# Designing a nanobody against acylphosphatase

Target, acylphosphatase: MVCHYLVKGRVQGVGFRWFVHREASAIGLHGWVRNTDDGEVEVVAAGEAEDLAELKEALRKGSRGSRVDAVVEHELVESEGEGLGPFQIEGAW

Starting nanobody: EVQLVESGGGLVQAGGSLRLFCAASGFTDRLDLMAWLRQAPGKRREWVAMIYYDGFPSYADSVKDRFTISRDNAKNTVSLQMNSLKPEDTAIYFCAALLLNPDDLDIEEKHWGQGTQVTVSS

In silico complex, binder last:
Amino acid sequence: MVCHYLVKGRVQGVGFRWFVHREASAIGLHGWVRNTDDGEVEVVAAGEAEDLAELKEALRKGSRGSRVDAVVEHELVESEGEGLGPFQIEGAW
Amino acid sequence: EVQLVESGGGLVQAGGSLRLFCAASGFTDRLDLMAWLRQAPGKRREWVAMIYYDGFPSYADSVKDRFTISRDNAKNTVSLQMNSLKPEDTAIYFCAALLLNPDDLDIEEKHWGQGTQVTVSS
Repeated sequence: MVCHYLVKGRVQGVGFRWFVHREASAIGLHGWVRNTDDGEVEVVAAGEAEDLAELKEALRKGSRGSRVDAVVEHELVESEGEGLGPFQIEGAW
Repeated sequence: EVQLVESGGGLVQAGGSLRLFCAASGFTDRLDLMAWLRQAPGKRREWVAMIYYDGFPSYADSVKDRFTISRDNAKNTVSLQMNSLKPEDTAIYFCAALLLNPDDLDIEEKHWGQGTQVTVSS
């Protein structure tokens, strides 16, 4: 199962991408996280439905310094999950 | 201010091993994440390995199973054990750290060392 998430709120520059990377990696999900130009965080994750539900709960909670206003979820077609490796973080450094 | 000092670089033959060290000082809170990055001649700087405060590590695919990152929170050091080295591992290796500044709503602060040269000869 592959899902796309758009996280809205005060979520950039406050450790949110590292929080997501840590949570998704610990769950065992494949995919990636990045900052968008609109001040949001974009996540694509592939894994079991129960594991993706766990990630979504973590996204709604957010990192200590963040404020999550919304998590917009969209299921992707399975082919869009092909080639996704262990969970990655874009622009980390 | 946070300072990071790398050591342990040098010249090694392909198939060899090397251990890098980085000492952190000058911070008033914990370092949430420590990392090693590298920059080969003519290439962009790339992350190599990172390790969270609780010891959870993450690695780039190119070094997985050959490199091991570890940290000592009591000494505020991070190390990178590099095994089975290849000529393509030749680069300047940089220590990096992330601090979430609690005085600024956990604004991310990134800090960099000066780098240490690793040269792997064939």

All structures and binding effects here are computed rather than measured, and may be mistaken.

## Design 1

Problem: What happens with tyrosine in place of Leu100, in the nanobody's CDR3 loop (numbering each chain sequentially)?

Solution: Predicted binding is about unchanged. Leucine only grazes target Val14, Gly15 and Arg64, whereas tyrosine rests against target Trp18. However, the nanobody shifts, and its Asp106 loses a salt bridge to target Arg64, so gains and losses may cancel. The start remains the running best.

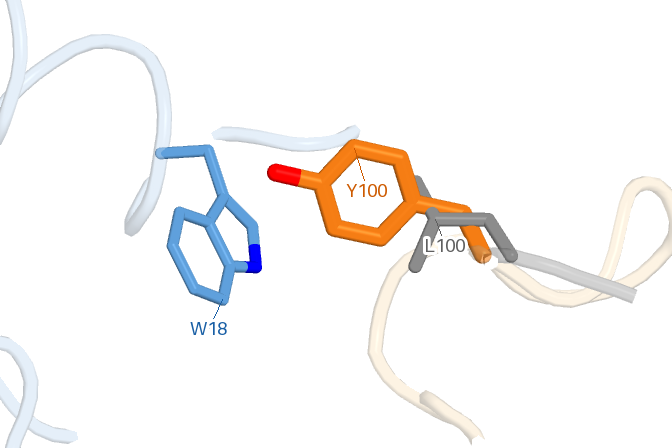
Tyrosine (orange) in place of Leu100 (gray, overlaid on the new pose), with target Trp18 (blue). In every panel, a dashed line is a polar contact in that particular model; the text counts only contacts that most of the models share.

## Design 2

Problem: How does the binder fare with phenylalanine in place of Tyr52 in CDR2 and aspartate in place of Glu108 in CDR3?

Solution: It is predicted to bind more weakly. Tyr52 hydrogen-bonds to target His21 and the Trp18 backbone, while Glu108 reaches the target's Gly13–Gly15 loop and Arg17. Removing the hydroxyl or shortening the acid could break these links, but the variant has no reliable pose to confirm either.

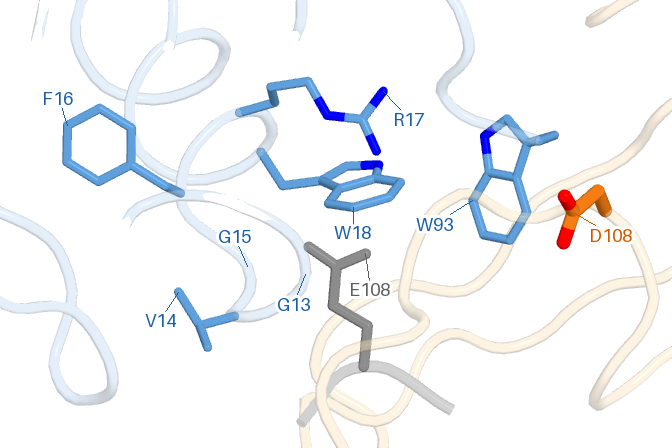
Aspartate in place of Glu108, overlaid on the earlier pose, near target Gly13–Trp18.

## Design 3

Problem: What follows from lysine in place of Ala97 and glutamine in place of Asp106, both in CDR3?

Solution: The pair is strongly disfavored by the calculation. Ala97 lightly touches target Trp93, and Asp106 pairs with target Arg64. Lysine adds bulk and charge, while glutamine cannot form a salt bridge. With the new binding mode uncertain, neither change can be singled out.

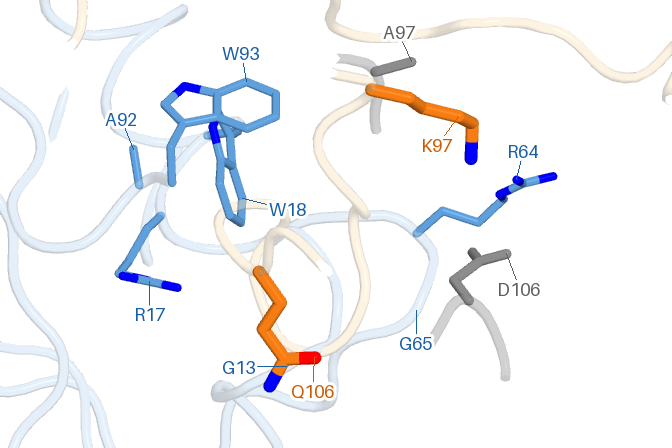
Lysine in place of Ala97 and glutamine in place of Asp106, overlaid on the earlier pose, with target Arg64, Gly65 and Trp93.

## Design 4

Problem: What is the effect of leucine in place of Ala97 with asparagine in place of Glu108, both in CDR3?

Solution: The predicted effect is roughly neutral. Neither new residue holds a target contact, so Glu108's loop hydrogen bonds and salt bridge disappear. The nanobody shifts, bringing its framework Trp47 against target Pro86, Gln88 and Trp93, which may compensate. Neither change is kept.

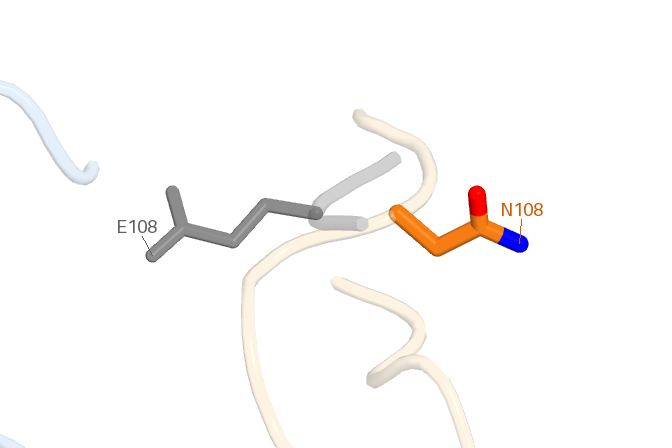
Asparagine in place of Glu108, with the old binder overlaid on the new pose and no target residue close enough to show.

## Design 5

Problem: How does CDR2 respond to glutamate in place of Asp54 and lysine in place of Ser58?

Solution: The result is a large predicted loss. Both original residues face a target helix, Asp54 forming a salt bridge with its Arg22 and Ser58 a hydrogen bond with its His21. Longer side chains may fit poorly there, although no dependable pose shows this.

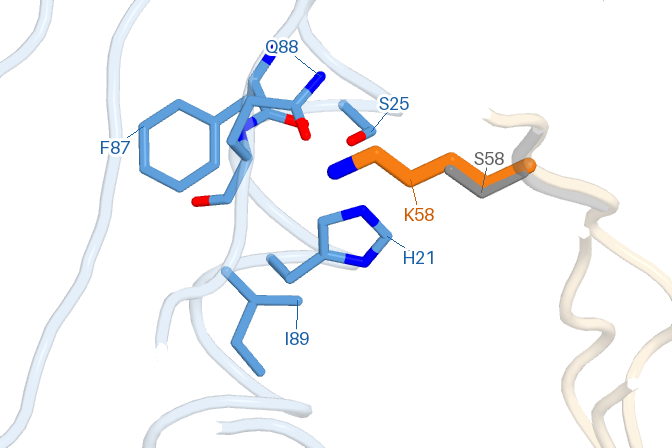
Lysine in place of Ser58, overlaid on the earlier pose, near target His21, Ser25 and Ile89.

## Design 6

Problem: What comes of tyrosine in place of Ala35 in CDR1 and aspartate in place of Lys110 in CDR3?

Solution: These changes are expected to reduce affinity sharply. Ala35 sits against target Trp93, where tyrosine may be too large. Lys110 lies near the target's positive Arg17, making an acid look attractive, but it also contacts target Trp18 and the Ala92 backbone. The variant cannot be placed reliably, and either change could be responsible.

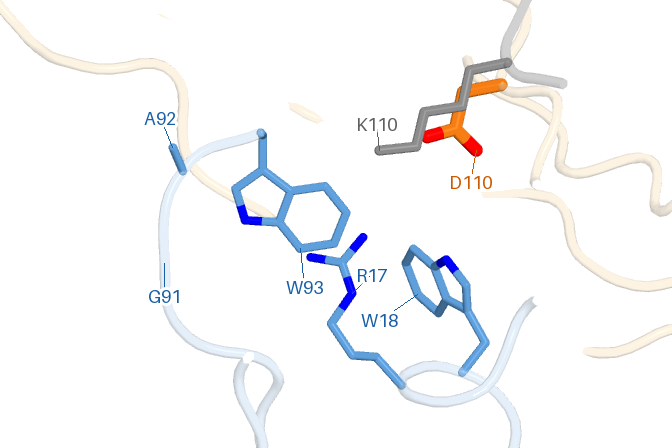
Aspartate in place of Lys110, with target Arg17, Trp18, Ala92 and Trp93.

## Design 7

Problem: What if CDR3 carries aspartate in place of Leu98 and tryptophan in place of Leu100?

Solution: The predicted effect is strongly negative. Leu98 lies against target Trp18 and Trp93, while Leu100 makes only glancing contacts. Burying a charge against two aromatic rings is a plausible cost, but no clear pose emerges, and the added bulk at position 100 may also matter.

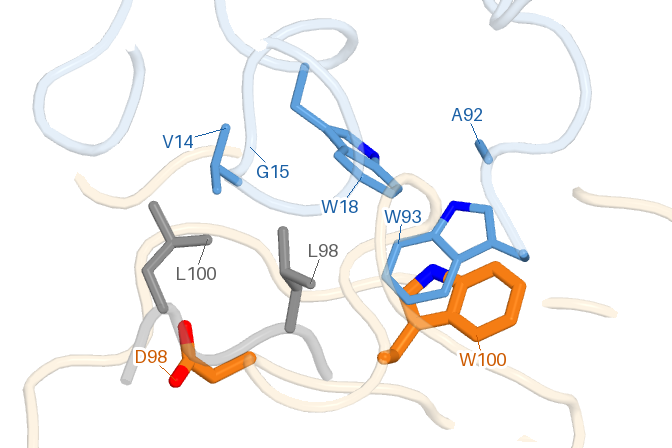
Aspartate in place of Leu98 and tryptophan in place of Leu100, overlaid on the earlier pose, with target Trp18 and Trp93.

## Design 8

Problem: What does isoleucine in place of Glu108 in CDR3 do alone?

Solution: Computed affinity hardly moves. Isoleucine gives up glutamate's contacts with target Gly13–Gly15, Arg17 and Trp18. In a shifted pose, binder Trp47 meets target Pro86 and binder Met50 meets target Trp93. As in design 4, Glu108 seems dispensable when the nanobody can resettle. The start is still the running best.

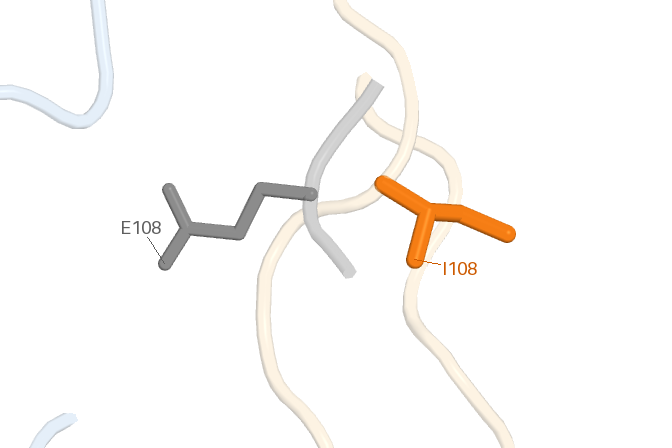
Isoleucine in place of Glu108, with the old binder overlaid on the new pose and no target residue within drawing range.

## Design 9

Problem: What happens with glycine in place of Asp106 in CDR3?

Solution: This design is predicted to bind more tightly and becomes the running best. Aspartate's bonds to target Arg64 and Gly65 vanish, and glycine only skims target Gly13–Gly15. Binder Asp32 takes over the salt bridge to Arg64, and binder Trp47 gains contact with target Trp93. Glycine's flexibility may allow a better overall fit, even though binder Arg30 nears the like-charged Arg64 and binder Ser58 loses its hydrogen bond.

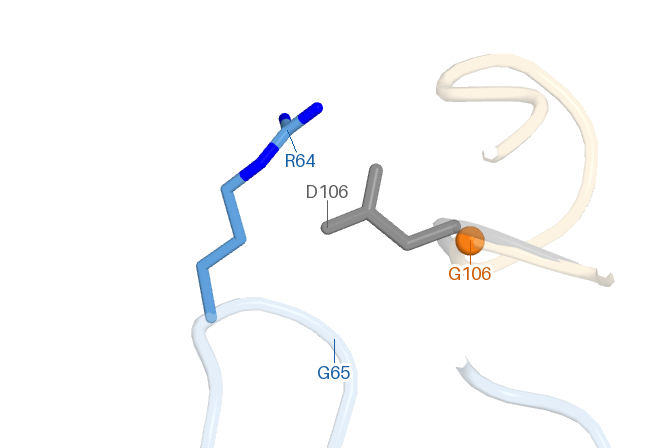
Glycine in place of Asp106, with target Arg64 and Gly65.

## Design 10

Problem: With Gly106 carried forward, what does glutamate in place of Pro102 in CDR3 do?

Solution: The calculation shows no clear preference, so proline stays. Proline has no stable target contact, whereas glutamate forms a salt bridge with target Arg64. Binder Leu100 meanwhile loses its packing against target Gly15, perhaps offsetting the new charge pair.

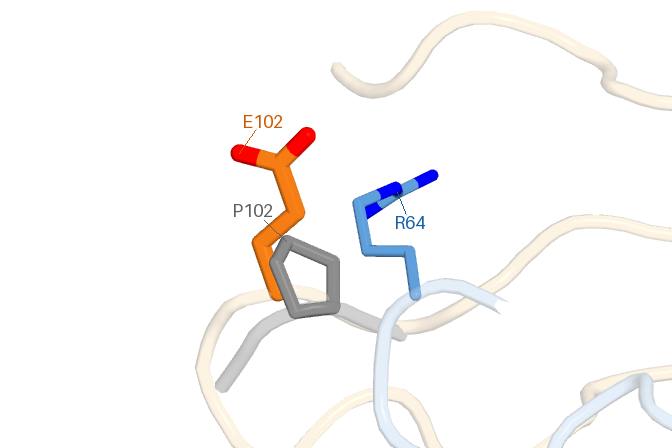
Glutamate in place of Pro102, with target Arg64.

## Design 11

Problem: How does glycine in place of Leu105 in CDR3 fare?

Solution: It brings a predicted loss. Leucine only brushes target Arg10, Val14 and Gly65. With glycine the pose shifts, and the backbone here hydrogen-bonds to target Trp18, but binder Asp32 and Leu100 lose their links to target Arg64 and Gly15, respectively. In this sequence, the rearrangement seems to cost more than it returns.

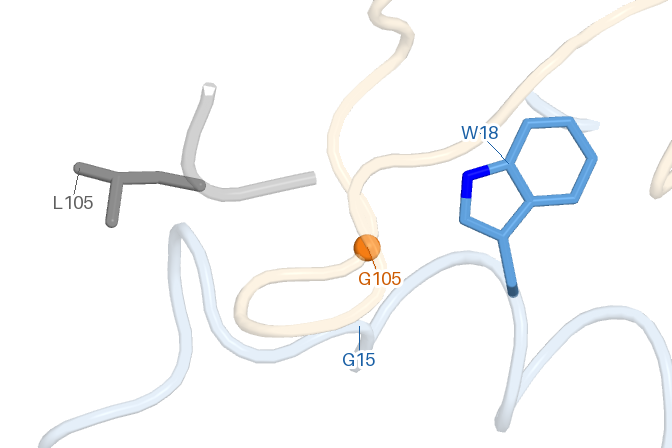
Glycine in place of Leu105, with the old binder overlaid on the new pose, near target Gly15 and Trp18.

## Design 12

Problem: What results from serine in place of Asp54 in CDR2 and aspartate in place of Lys110 in CDR3?

Solution: The variant is predicted to bind far more weakly. Serine cannot keep the salt bridge to target Arg22, and an aspartate side chain cannot replace lysine as a hydrogen-bond donor to the target's Ala92 backbone. No trustworthy pose is found. Both designs containing Asp110 fare badly, though neither isolates it.

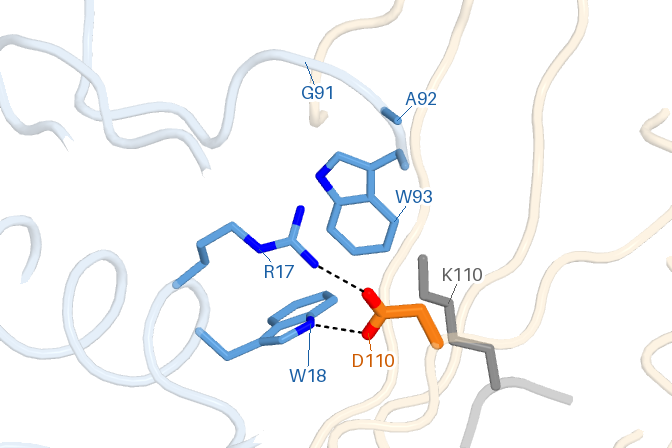
Aspartate in place of Lys110, beside target Arg17, Trp18 and Gly91–Trp93.

## Design 13

Problem: What is the effect of glycine in place of Met50 in CDR2?

Solution: The change is disfavored by the calculation. Methionine presses against target Trp18, while glycine makes no lasting contact, and binder Ala35 also parts from target Trp93. New contacts from binder Trp47 and Ser58 apparently fail to replace the lost hydrophobic packing.

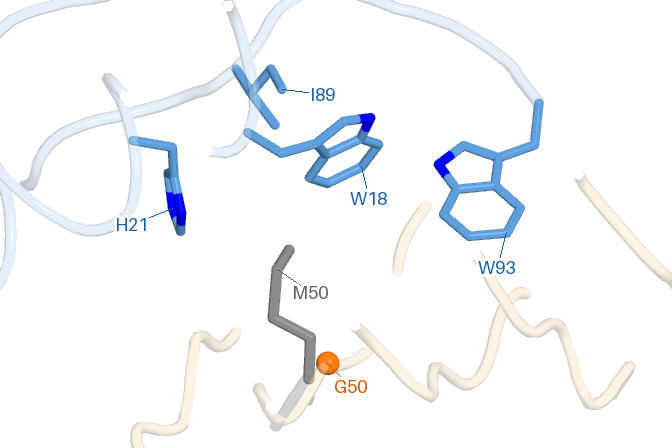
Glycine in place of Met50, with target Trp18, His21, Ile89 and Trp93.

## Design 14

Problem: What about aspartate in place of Ser58 in CDR2 with isoleucine in place of Leu105 in CDR3?

Solution: A large predicted loss follows, leaving design 9 as the running best. Ser58 now scarcely reaches target His21, and Leu105 only grazes target Arg10, Val14 and Gly65. The variant has no reliable pose, and these faint contacts do not explain the result.

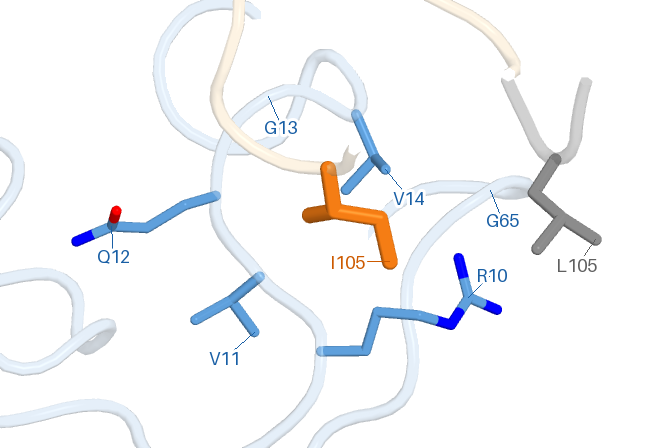
Isoleucine in place of Leu105, overlaid on the earlier pose, near target Arg10, Val14 and Gly65.

## Design 15

Problem: How does CDR3 respond to arginine in place of Ile107 and tyrosine in place of Lys110?

Solution: The pair is expected to enhance affinity, giving a new running best. Position 107 stays at the fringe, near target Gly13. Where lysine bonded to the target's Ala92 backbone, tyrosine hydrogen-bonds to target Trp18 and lies against both Trp18 and Trp93. An aromatic ring plausibly suits this patch, although binder Trp47 loses its contact there and arginine's share cannot be separated.

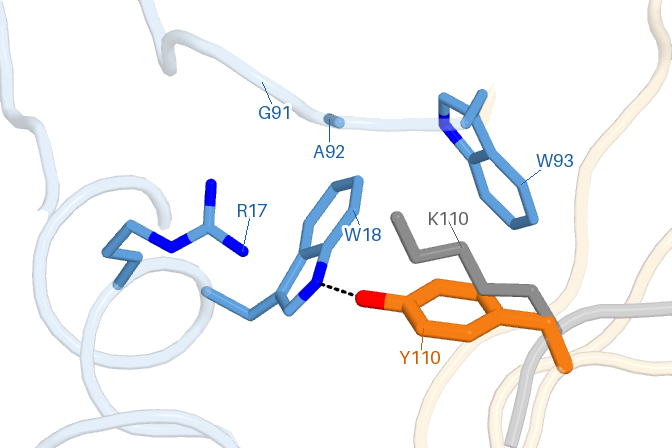
Tyrosine in place of Lys110, with target Trp18, Ala92 and Trp93.

## Design 16

Problem: With Arg107 and Tyr110 retained, what comes of valine in place of Leu33 in CDR1 and glycine in place of Leu105 in CDR3?

Solution: The combination is a predicted gain and is kept. Valine preserves leucine's contacts with target Trp18 and Trp93, and binder Trp47 regains Trp93. Position 105 has a backbone hydrogen bond to target Arg10 both before and after, which needs no side chain. Since Gly105 is disfavored in design 11, either its effect depends on the surrounding sequence or valine outweighs its cost.

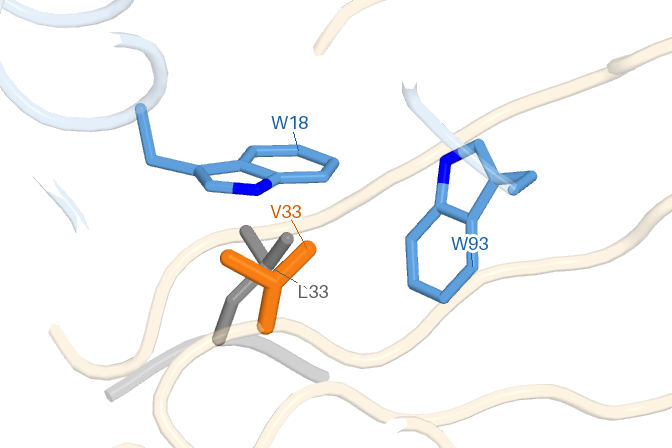
Valine in place of Leu33, with target Trp18 and Trp93.

## What the predictions favor

Design 16 is the overall best and is predicted to bind far more tightly than the start. It carries Val33, Gly105, Gly106, Arg107 and Tyr110, and its interface is modelled with confidence.

Final nanobody: EVQLVESGGGLVQAGGSLRLFCAASGFTDRLDVMAWLRQAPGKRREWVAMIYYDGFPSYADSVKDRFTISRDNAKNTVSLQMNSLKPEDTAIYFCAALLLNPDDGGREEYHWGQGTQVTVSS

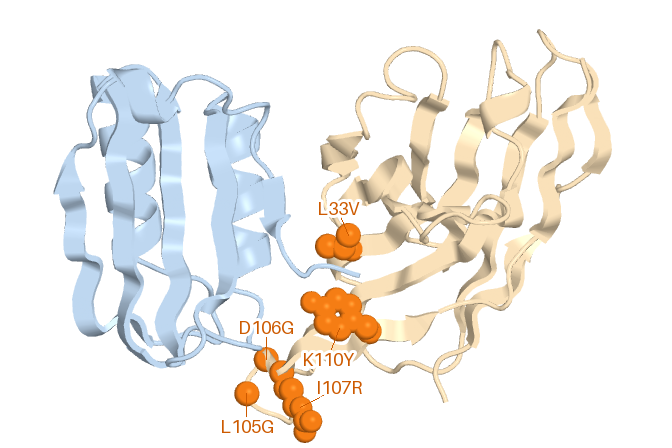
The final complex, with the target pale blue, the binder pale orange and side chains that differ from the start as orange spheres.

The predictions favor a hydrophobic surface around target Trp18 and Trp93. The binder supplies small Ala35 and Ala96, medium-sized Val33, Leu37, Met50 and Leu98, and aromatic Trp47, Tyr110 and Trp112. Along the target helix from Trp18 to Ala26, the best design keeps binder Tyr52 for its ring and hydrogen bonds, Phe56 for packing, and acidic Asp54 opposite target Arg22.

In CDR3, glycine is favored at 106, but at 105 only alongside other changes. Binder Glu108 engages the target's Gly13–Gly15 loop and Arg17, yet appears replaceable, and an extra salt bridge to target Arg64 brings no predicted benefit.

The clearest change to avoid is removing the binder's Met50 side chain. Paired changes also suggest caution with aspartate at binder positions 58, 98 or 110, lysine at 58 or 97, a large ring at 35, and replacements for Tyr52 or Asp54, though their individual costs remain unresolved.